Scientist: How does a binder grip a surface where acidic side chains sit among aromatic rings and exposed loop backbone? That is the problem posed by this transcription factor zinc-finger domain-containing protein from Bacillota.

The target sequence is: MVFCPFCEGQGLICKADIVGKNIQIYICEECDSMWKTPKIEKENCYGFGDFMKEIGLKGLWSELQNVERL

The starting 78-residue minibinder is: GPSLKAKVLSIDPKNGILEVEINGRRVTLTFDPNKLEPPQKRLKDLKSGDEVRVTIWRGKDGKPVVAVRSPDAPPYQQ

Structure prediction before any mutation:
Amino acid sequence: MVFCPFCEGQGLICKADIVGKNIQIYICEECDSMWKTPKIEKENCYGFGDFMKEIGLKGLWSELQNVERL
Amino acid sequence: GPSLKAKVLSIDPKNGILEVEINGRRVTLTFDPNKLEPPQKRLKDLKSGDEVRVTIWRGKDGKPVVAVRSPDAPPYQQ
Repeated sequence: MVFCPFCEGQGLICKADIVGKNIQIYICEECDSMWKTPKIEKENCYGFGDFMKEIGLKGLWSELQNVERL
Repeated sequence: GPSLKAKVLSIDPKNGILEVEINGRRVTLTFDPNKLEPPQKRLKDLKSGDEVRVTIWRGKDGKPVVAVRSPDAPPYQQ
């Protein structure tokens, strides 16, 4: 199990695929912090909603598939 | 912590105040406007009427921390 650095050890990190983009991300199931790599640090974090909108999506969890806890 | 469905009533980003409606009740949340990290950066873009999910936890200093999430984010995993 991998824990989110922002949730004080409560959030678990999942890997997920973005539907239609052939992109894999890592996302906290508690706070929507996300990473583009499995190196989960505060310095390389993105906001899920903001990132998804930057790539032309709505920023919804339904836009993810194959969601699995690490 | 649980991810609660919320409707934004108002936000004062300079003073770190977010007012939401959860289950028909007015709830006032505070945050540190000078310590916004990626999951909290969305607080600056909120407007009245926005529907979101919020997660609240206690930071290491004992103060509440608020994350604003996608409206369809998982509500609670445990």

Colleague: The structures and binding effects, however plausible, are computed rather than measured. Each candidate carries mutations in the binder and is compared with the parent sequence, the best design so far.

Scientist: Do p.Gly1Thr, p.Glu37Asp and p.Gln77His improve affinity?

Colleague: No, predicted affinity is about steady, so the parent sequence stays. Among these loop residues, the shorter Asp37 still rests against target Phe6. Thr1 loses backbone hydrogen bonds to target Gln10 and Glu30, while His77, replacing a marginal contact, finds no lasting partner.

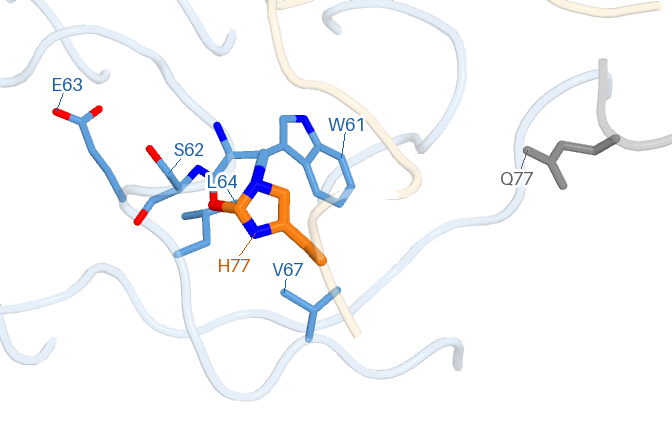
Overlay of p.Gln77His near target Trp61 and Ser62, with the old side chain gray, the new orange and target residues blue. Here and below, any dashes link polar atoms that lie close in one sampled model; the text follows the consensus of the predictions, so the two can differ.

Scientist: Is p.Asp45His with p.Arg58Lys neutral for binding?

Colleague: No, it is predicted to be beneficial, and becomes the parent sequence. In the binder's helix, Asp45 sits near the like charge of target Asp50, whereas histidine hydrogen-bonds to that residue and packs against it and target Lys53. Relieved repulsion plausibly helps, though neither mutation is isolated. Either side chain at binder position 58 only grazes target Glu8.

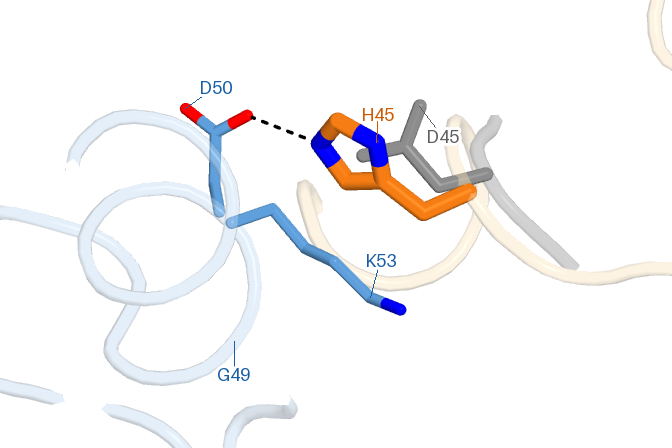
Overlay of p.Asp45His beside target Asp50 and Lys53.

Scientist: Explain what p.Pro38Glu, p.Arg42Ala and p.Arg69Asp do to binding.

Colleague: They severely impair predicted binding, leaving no reliable complex. In the parent sequence, Pro38 meets target Phe6, Cys45 and Tyr46, Arg42 forms a salt bridge with target Asp32, and Arg69 hydrogen-bonds to the target backbone at Glu29 and Glu30. Losing two positive charges while adding two acids probably suits this acidic surface poorly.

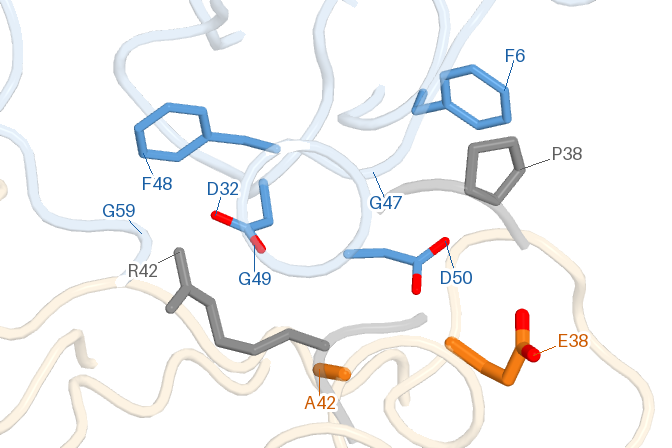
Mutations p.Arg42Ala and p.Pro38Glu on the earlier pose, near target Phe6 and Asp32.

Scientist: Does combining p.Lys44Arg, p.Arg69Asp and p.Pro74Val raise affinity?

Colleague: No, predicted affinity drops sharply, and the binder's placement is uncertain. Arginine could preserve Lys44's salt bridge to target Asp50, but an aspartate side chain cannot donate Arg69's hydrogen bonds. Disturbing Pro74's packing against target Trp61 may also hurt.

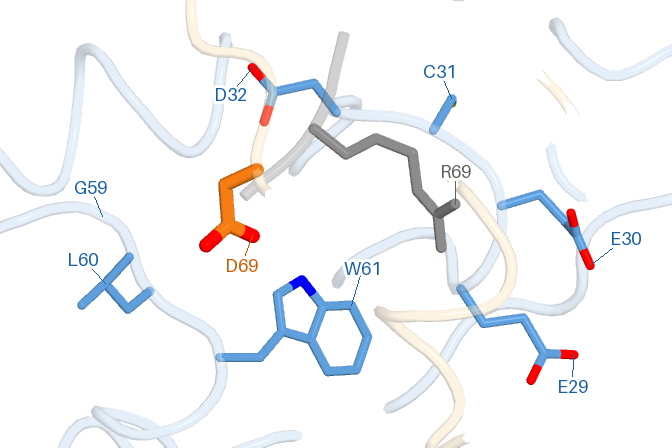
Mutation p.Arg69Asp near target Glu29, Glu30 and Asp32.

Scientist: Are p.Glu37Leu, p.Pro39Tyr and p.Arg42Asp neutral together?

Colleague: No, they are predicted to be detrimental. Leu37 loses touch with target Phe6, and Tyr39 keeps target Phe6 and Cys31 but not Asp32 or Ser33. Asp42 trades the bridge to target Asp32 for one to Lys53, but lies near target Asp50, which probably repels it.

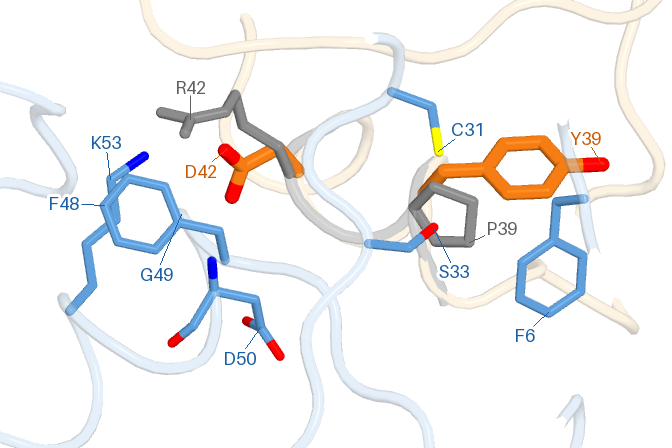
Mutations p.Arg42Asp and p.Pro39Tyr with target Phe6, Asp50 and Lys53.

Scientist: What do p.Pro38Thr and p.Ser70Asp do?

Colleague: They greatly weaken modelled binding, with no dependable structure to inspect. Threonine removes the rigid ring lying against the target's aromatics, and aspartate puts charge where Ser70 touches hydrophobic target Leu60. Either could be responsible.

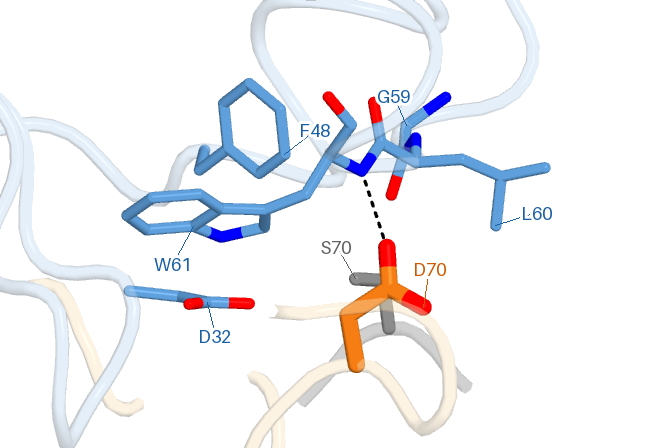
Mutation p.Ser70Asp near target Asp32 and Leu60.

Scientist: Can you tell me whether p.Trp57Val with p.Gln77Gly improves affinity?

Colleague: Yes, predicted affinity improves, and both are carried forward. The binder's strand residue 57 switches from target Cys7 and Cys31 to Phe6. Its neighbour Lys58 gains a backbone-to-backbone hydrogen bond with target Phe6 and a salt bridge with Glu8, perhaps because less bulk lets the strand approach. The backbone of Gly77 also bonds to the target's own Arg69.

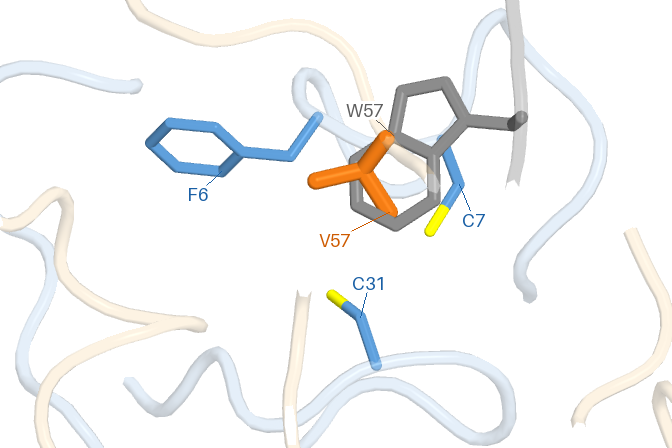
Overlay of p.Trp57Val beside target Phe6, Cys7 and Cys31.

Scientist: Is the set p.Gly1Asp, p.Pro38Leu and p.Pro39Ile neutral?

Colleague: No, it is computed to be highly detrimental, giving no trustworthy arrangement. The two helix prolines fit against target Phe6 and its surroundings, where larger side chains may lack room. Asp1 also brings an acid to where Gly1 bonds to target Glu30.

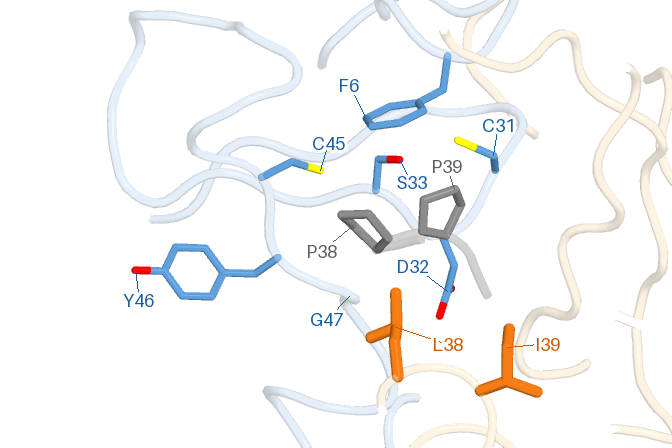
Mutations p.Pro38Leu and p.Pro39Ile on the earlier pose, near target Phe6 and Tyr46.

Scientist: Explain the effect of p.Lys41Arg, p.Arg42Val and p.Lys58Glu.

Colleague: They impair predicted binding. Arg41 still lies against target Asp50, but Val42 cannot bridge to target Asp32, and Glu58 loses both target Phe6 and Glu8. The missing salt bridges are a likely cause.

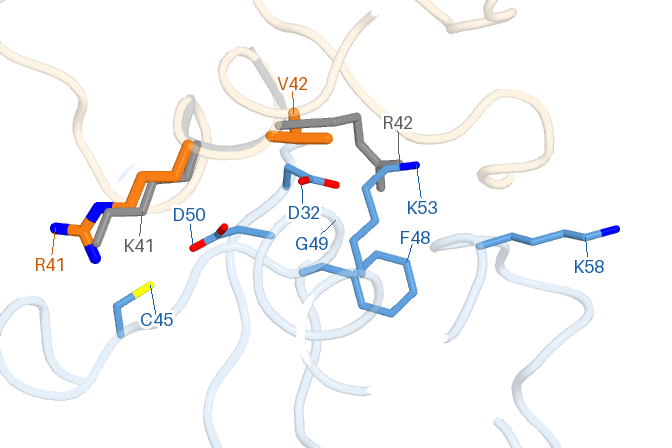
Mutations p.Arg42Val and p.Lys41Arg with target Asp32, Gly49 and Asp50.

Scientist: Do p.Pro39Ala, p.Lys60Gln and p.Val68Ile increase affinity?

Colleague: Yes, expected affinity rises, making this the parent sequence. Ala39 gives up target Phe6 but keeps Cys31 and Asp32. In a binder loop, Gln60 retains target Phe6 and replaces packing against target Lys42 with a hydrogen bond to its backbone. Position 68 still only brushes target Asp32. The new bond may help, but other contacts disappear, so the explanation is incomplete.

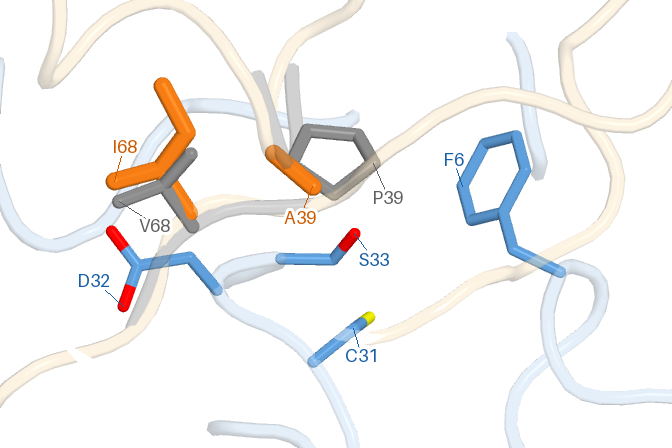
Mutations p.Pro39Ala and p.Val68Ile near target Cys31 and Asp32.

Scientist: Is p.Gly1Ala with p.Glu37Tyr a neutral change?

Colleague: No, it is predicted to be very harmful. Ala1 keeps the backbone bond to target Glu30, and Tyr37 increases contact with target Phe6. Binder Gln60 loses its hydrogen bond, but binder Arg69 gains a salt bridge, so the contacts hardly explain so large a decline.

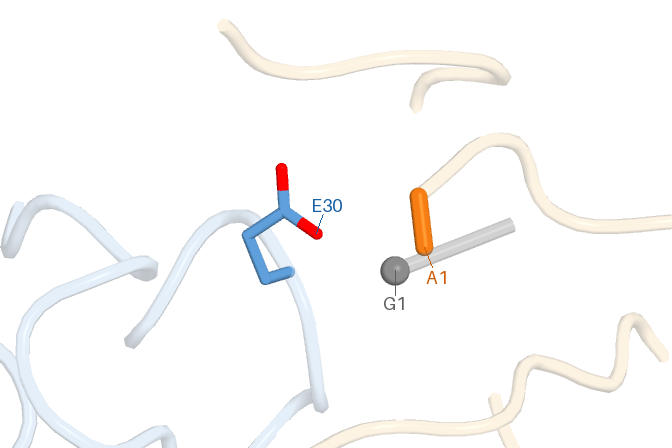
Mutation p.Gly1Ala beside target Glu30.

Scientist: How do p.Arg42Lys, p.Lys44Val and p.His45Glu affect binding?

Colleague: They badly impair predicted binding, and no convincing complex emerges. Val44 cannot bridge to target Asp50, and Glu45 returns negative charge beside it. Lys42 stays positive but may not reach both target Asp32 and the Gly59 backbone as arginine does.

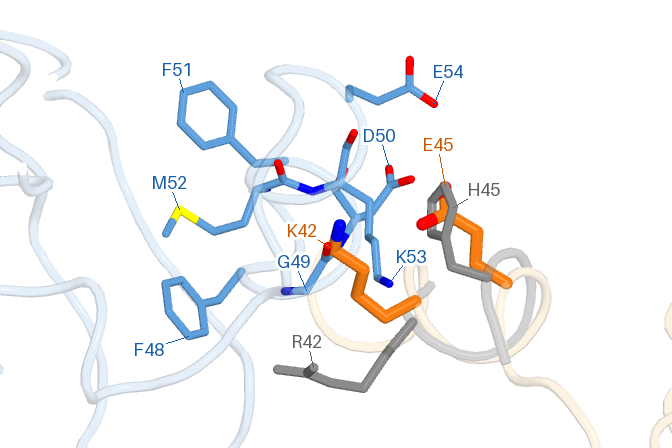
Mutations p.Arg42Lys and p.His45Glu on the earlier pose, near target Asp50 and Lys53.

Scientist: Is affinity better with p.Thr55Val, p.Ala67Leu and p.Ala73Glu?

Colleague: No, computed affinity falls steeply. Leu67 loses alanine's contact with target Cys31, Val55 loses a faint one with target Glu30, and position 73 still skims target Trp61. Binder Lys58 also loses its backbone bond to target Phe6, suggesting that added bulk displaces the binder's strands.

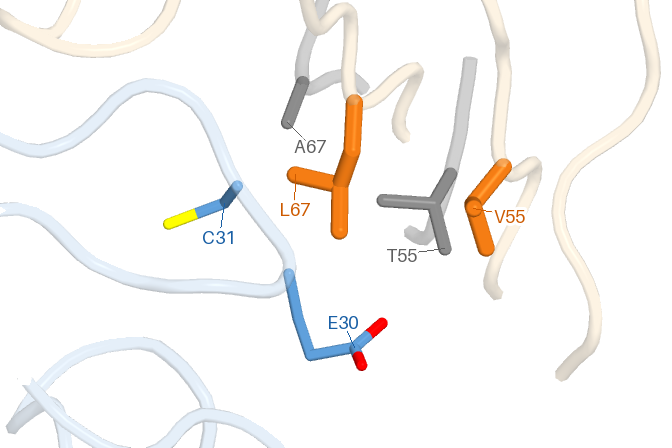
Mutations p.Ala67Leu and p.Thr55Val near target Glu30 and Cys31.

Scientist: Are p.Glu37Ile and p.Pro74Phe neutral?

Colleague: No, the prediction is weaker binding. Ile37 has no stable partner, and Phe74 leaves target Trp61, merely grazing Glu29. Binder Arg42 loses its bridge to target Asp32, although binder Arg69 gains one. Proline's shape may matter more here than hydrophobic size.

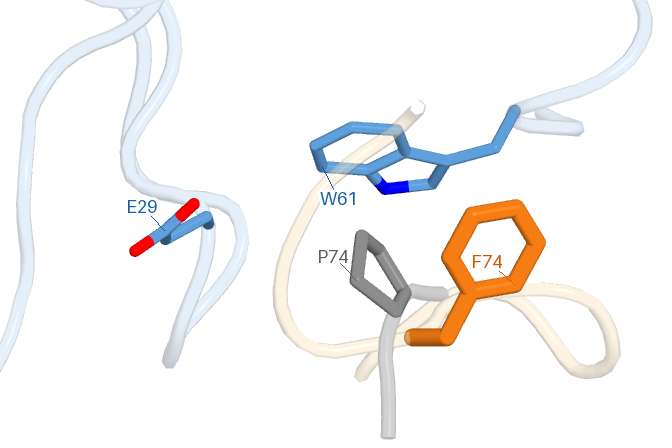
Mutation p.Pro74Phe with target Glu29 and Trp61.

Scientist: Explain what p.Arg69Leu and p.Asp72Ala do.

Colleague: They strongly impair modelled binding, leaving the placement unresolved. The parent sequence's Asp72 hydrogen-bonds to the target backbone at Trp61 and Ser62, and to that serine's hydroxyl. Nonpolar side chains can replace neither these bonds nor binder Arg69's, which probably explains the loss.

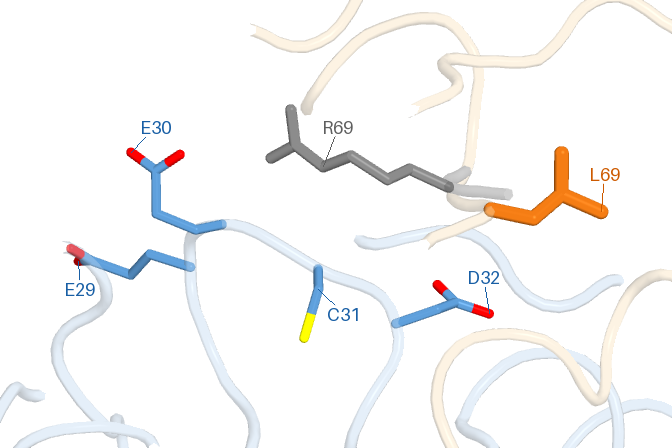
Mutation p.Arg69Leu on the earlier pose, near target Glu29 and Glu30.

Scientist: Do p.Pro38Leu, p.Ser70Ala and p.Ala73Val improve affinity?

Colleague: No, predicted affinity is far lower, without a credible bound structure. Ala70 lacks the hydroxyl that bonds to the backbone of target Gly59, and Leu38 may fit target Cys45 and Tyr46 poorly. Position 73 has little contact to lose, though valine could still contribute.

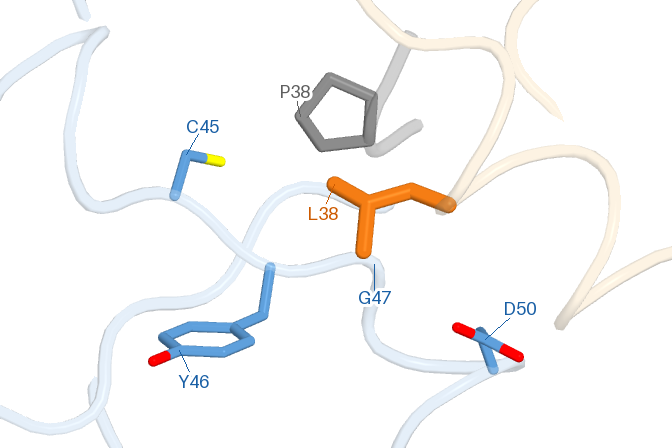
Mutation p.Pro38Leu on the earlier pose, near target Cys45 and Tyr46.

Scientist: Is binding indifferent to p.Ala39Thr with p.Asp72Ile?

Colleague: No, the pair is predicted to be very detrimental, with no settled binding mode. Isoleucine cannot make Asp72's hydrogen bonds to target Trp61 and Ser62, and branched Thr39 may crowd target Cys31 and Asp32.

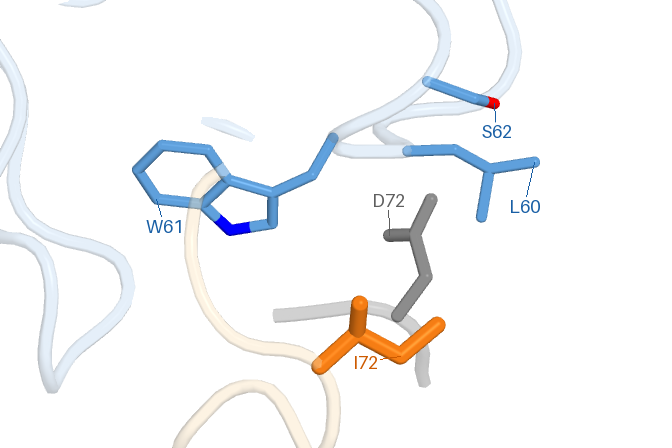
Mutation p.Asp72Ile near target Leu60, Trp61 and Ser62.

Scientist: What happens with p.Ala39Pro and p.Ala73Ser?

Colleague: They impair predicted binding. Both binder Pro38 and the restored Pro39 regain target Phe6, and Ser73 sits more fully against target Trp61. These added contacts do not explain the decline.

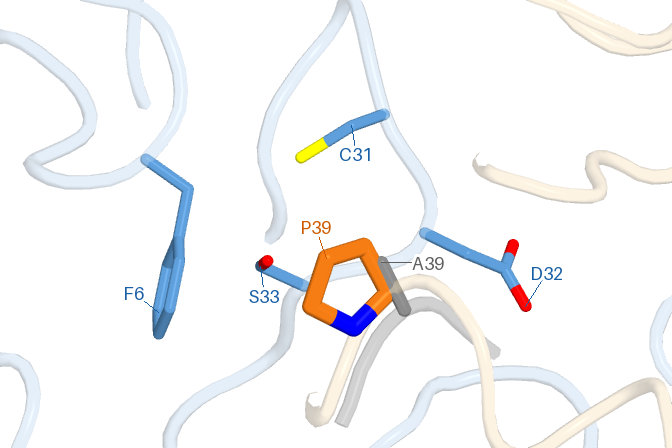
Mutation p.Ala39Pro beside target Phe6, Cys31 and Asp32.

Scientist: Does p.His45Arg with p.Ile68Glu raise affinity?

Colleague: No, expected affinity drops greatly, and the complex is poorly defined. Arginine may not reproduce His45's fit against target Asp50 and Lys53, while Glu68 adds an acid near target Asp32 and might unsettle its own strand.

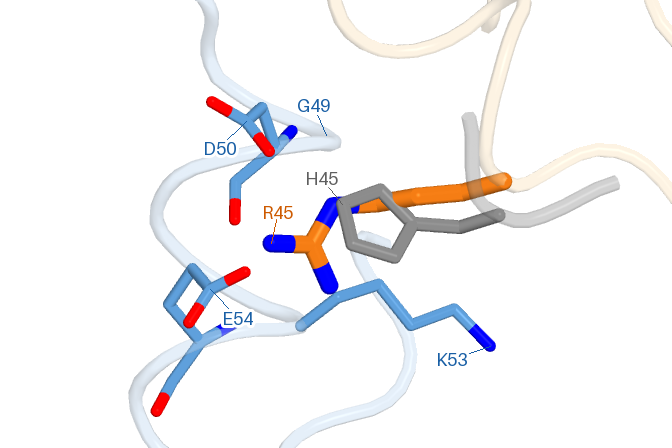
Mutation p.His45Arg on the earlier pose, near target Asp50 and Lys53.

Scientist: Which design comes out best?

Colleague: The one carrying p.Pro39Ala, p.Asp45His, p.Trp57Val, p.Arg58Lys, p.Lys60Gln, p.Val68Ile and p.Gln77Gly, which is predicted to bind far better than the start.

Its sequence is: GPSLKAKVLSIDPKNGILEVEINGRRVTLTFDPNKLEPAQKRLKHLKSGDEVRVTIVKGQDGKPVVAIRSPDAPPYGQ

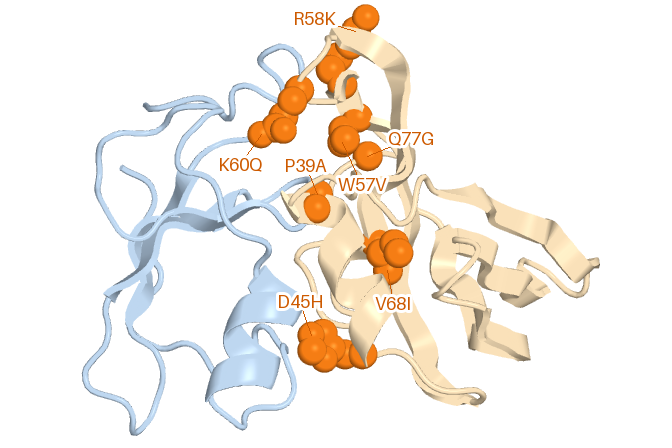
The final complex, with the target pale blue, the binder pale orange and side chains differing from the start as orange spheres.

Scientist: So what does this target want from a binder?

Colleague: The mutations come in groups, so individual preferences are inferences. The predictions favor well-placed positive charges: binder Arg42, Lys44 and Lys58 facing target Asp32, Asp50 and Glu8 respectively, with histidine at 45 also meeting target Asp50. They favor side chains that hydrogen-bond to the target's loop backbone, especially binder Arg69 and Asp72, supported by Gln60 and Ser70.

For packing, they favor compact residues: Pro38 against target Tyr46, Ala39 and Ala67 against target Cys31, Pro74 against target Trp61, and valine over tryptophan at binder position 57. They argue against acids at binder positions 42, 45, 58 and 69, extra bulk at 38, 67 and 74, and exchanging hydrogen-bonding anchors for nonpolar side chains.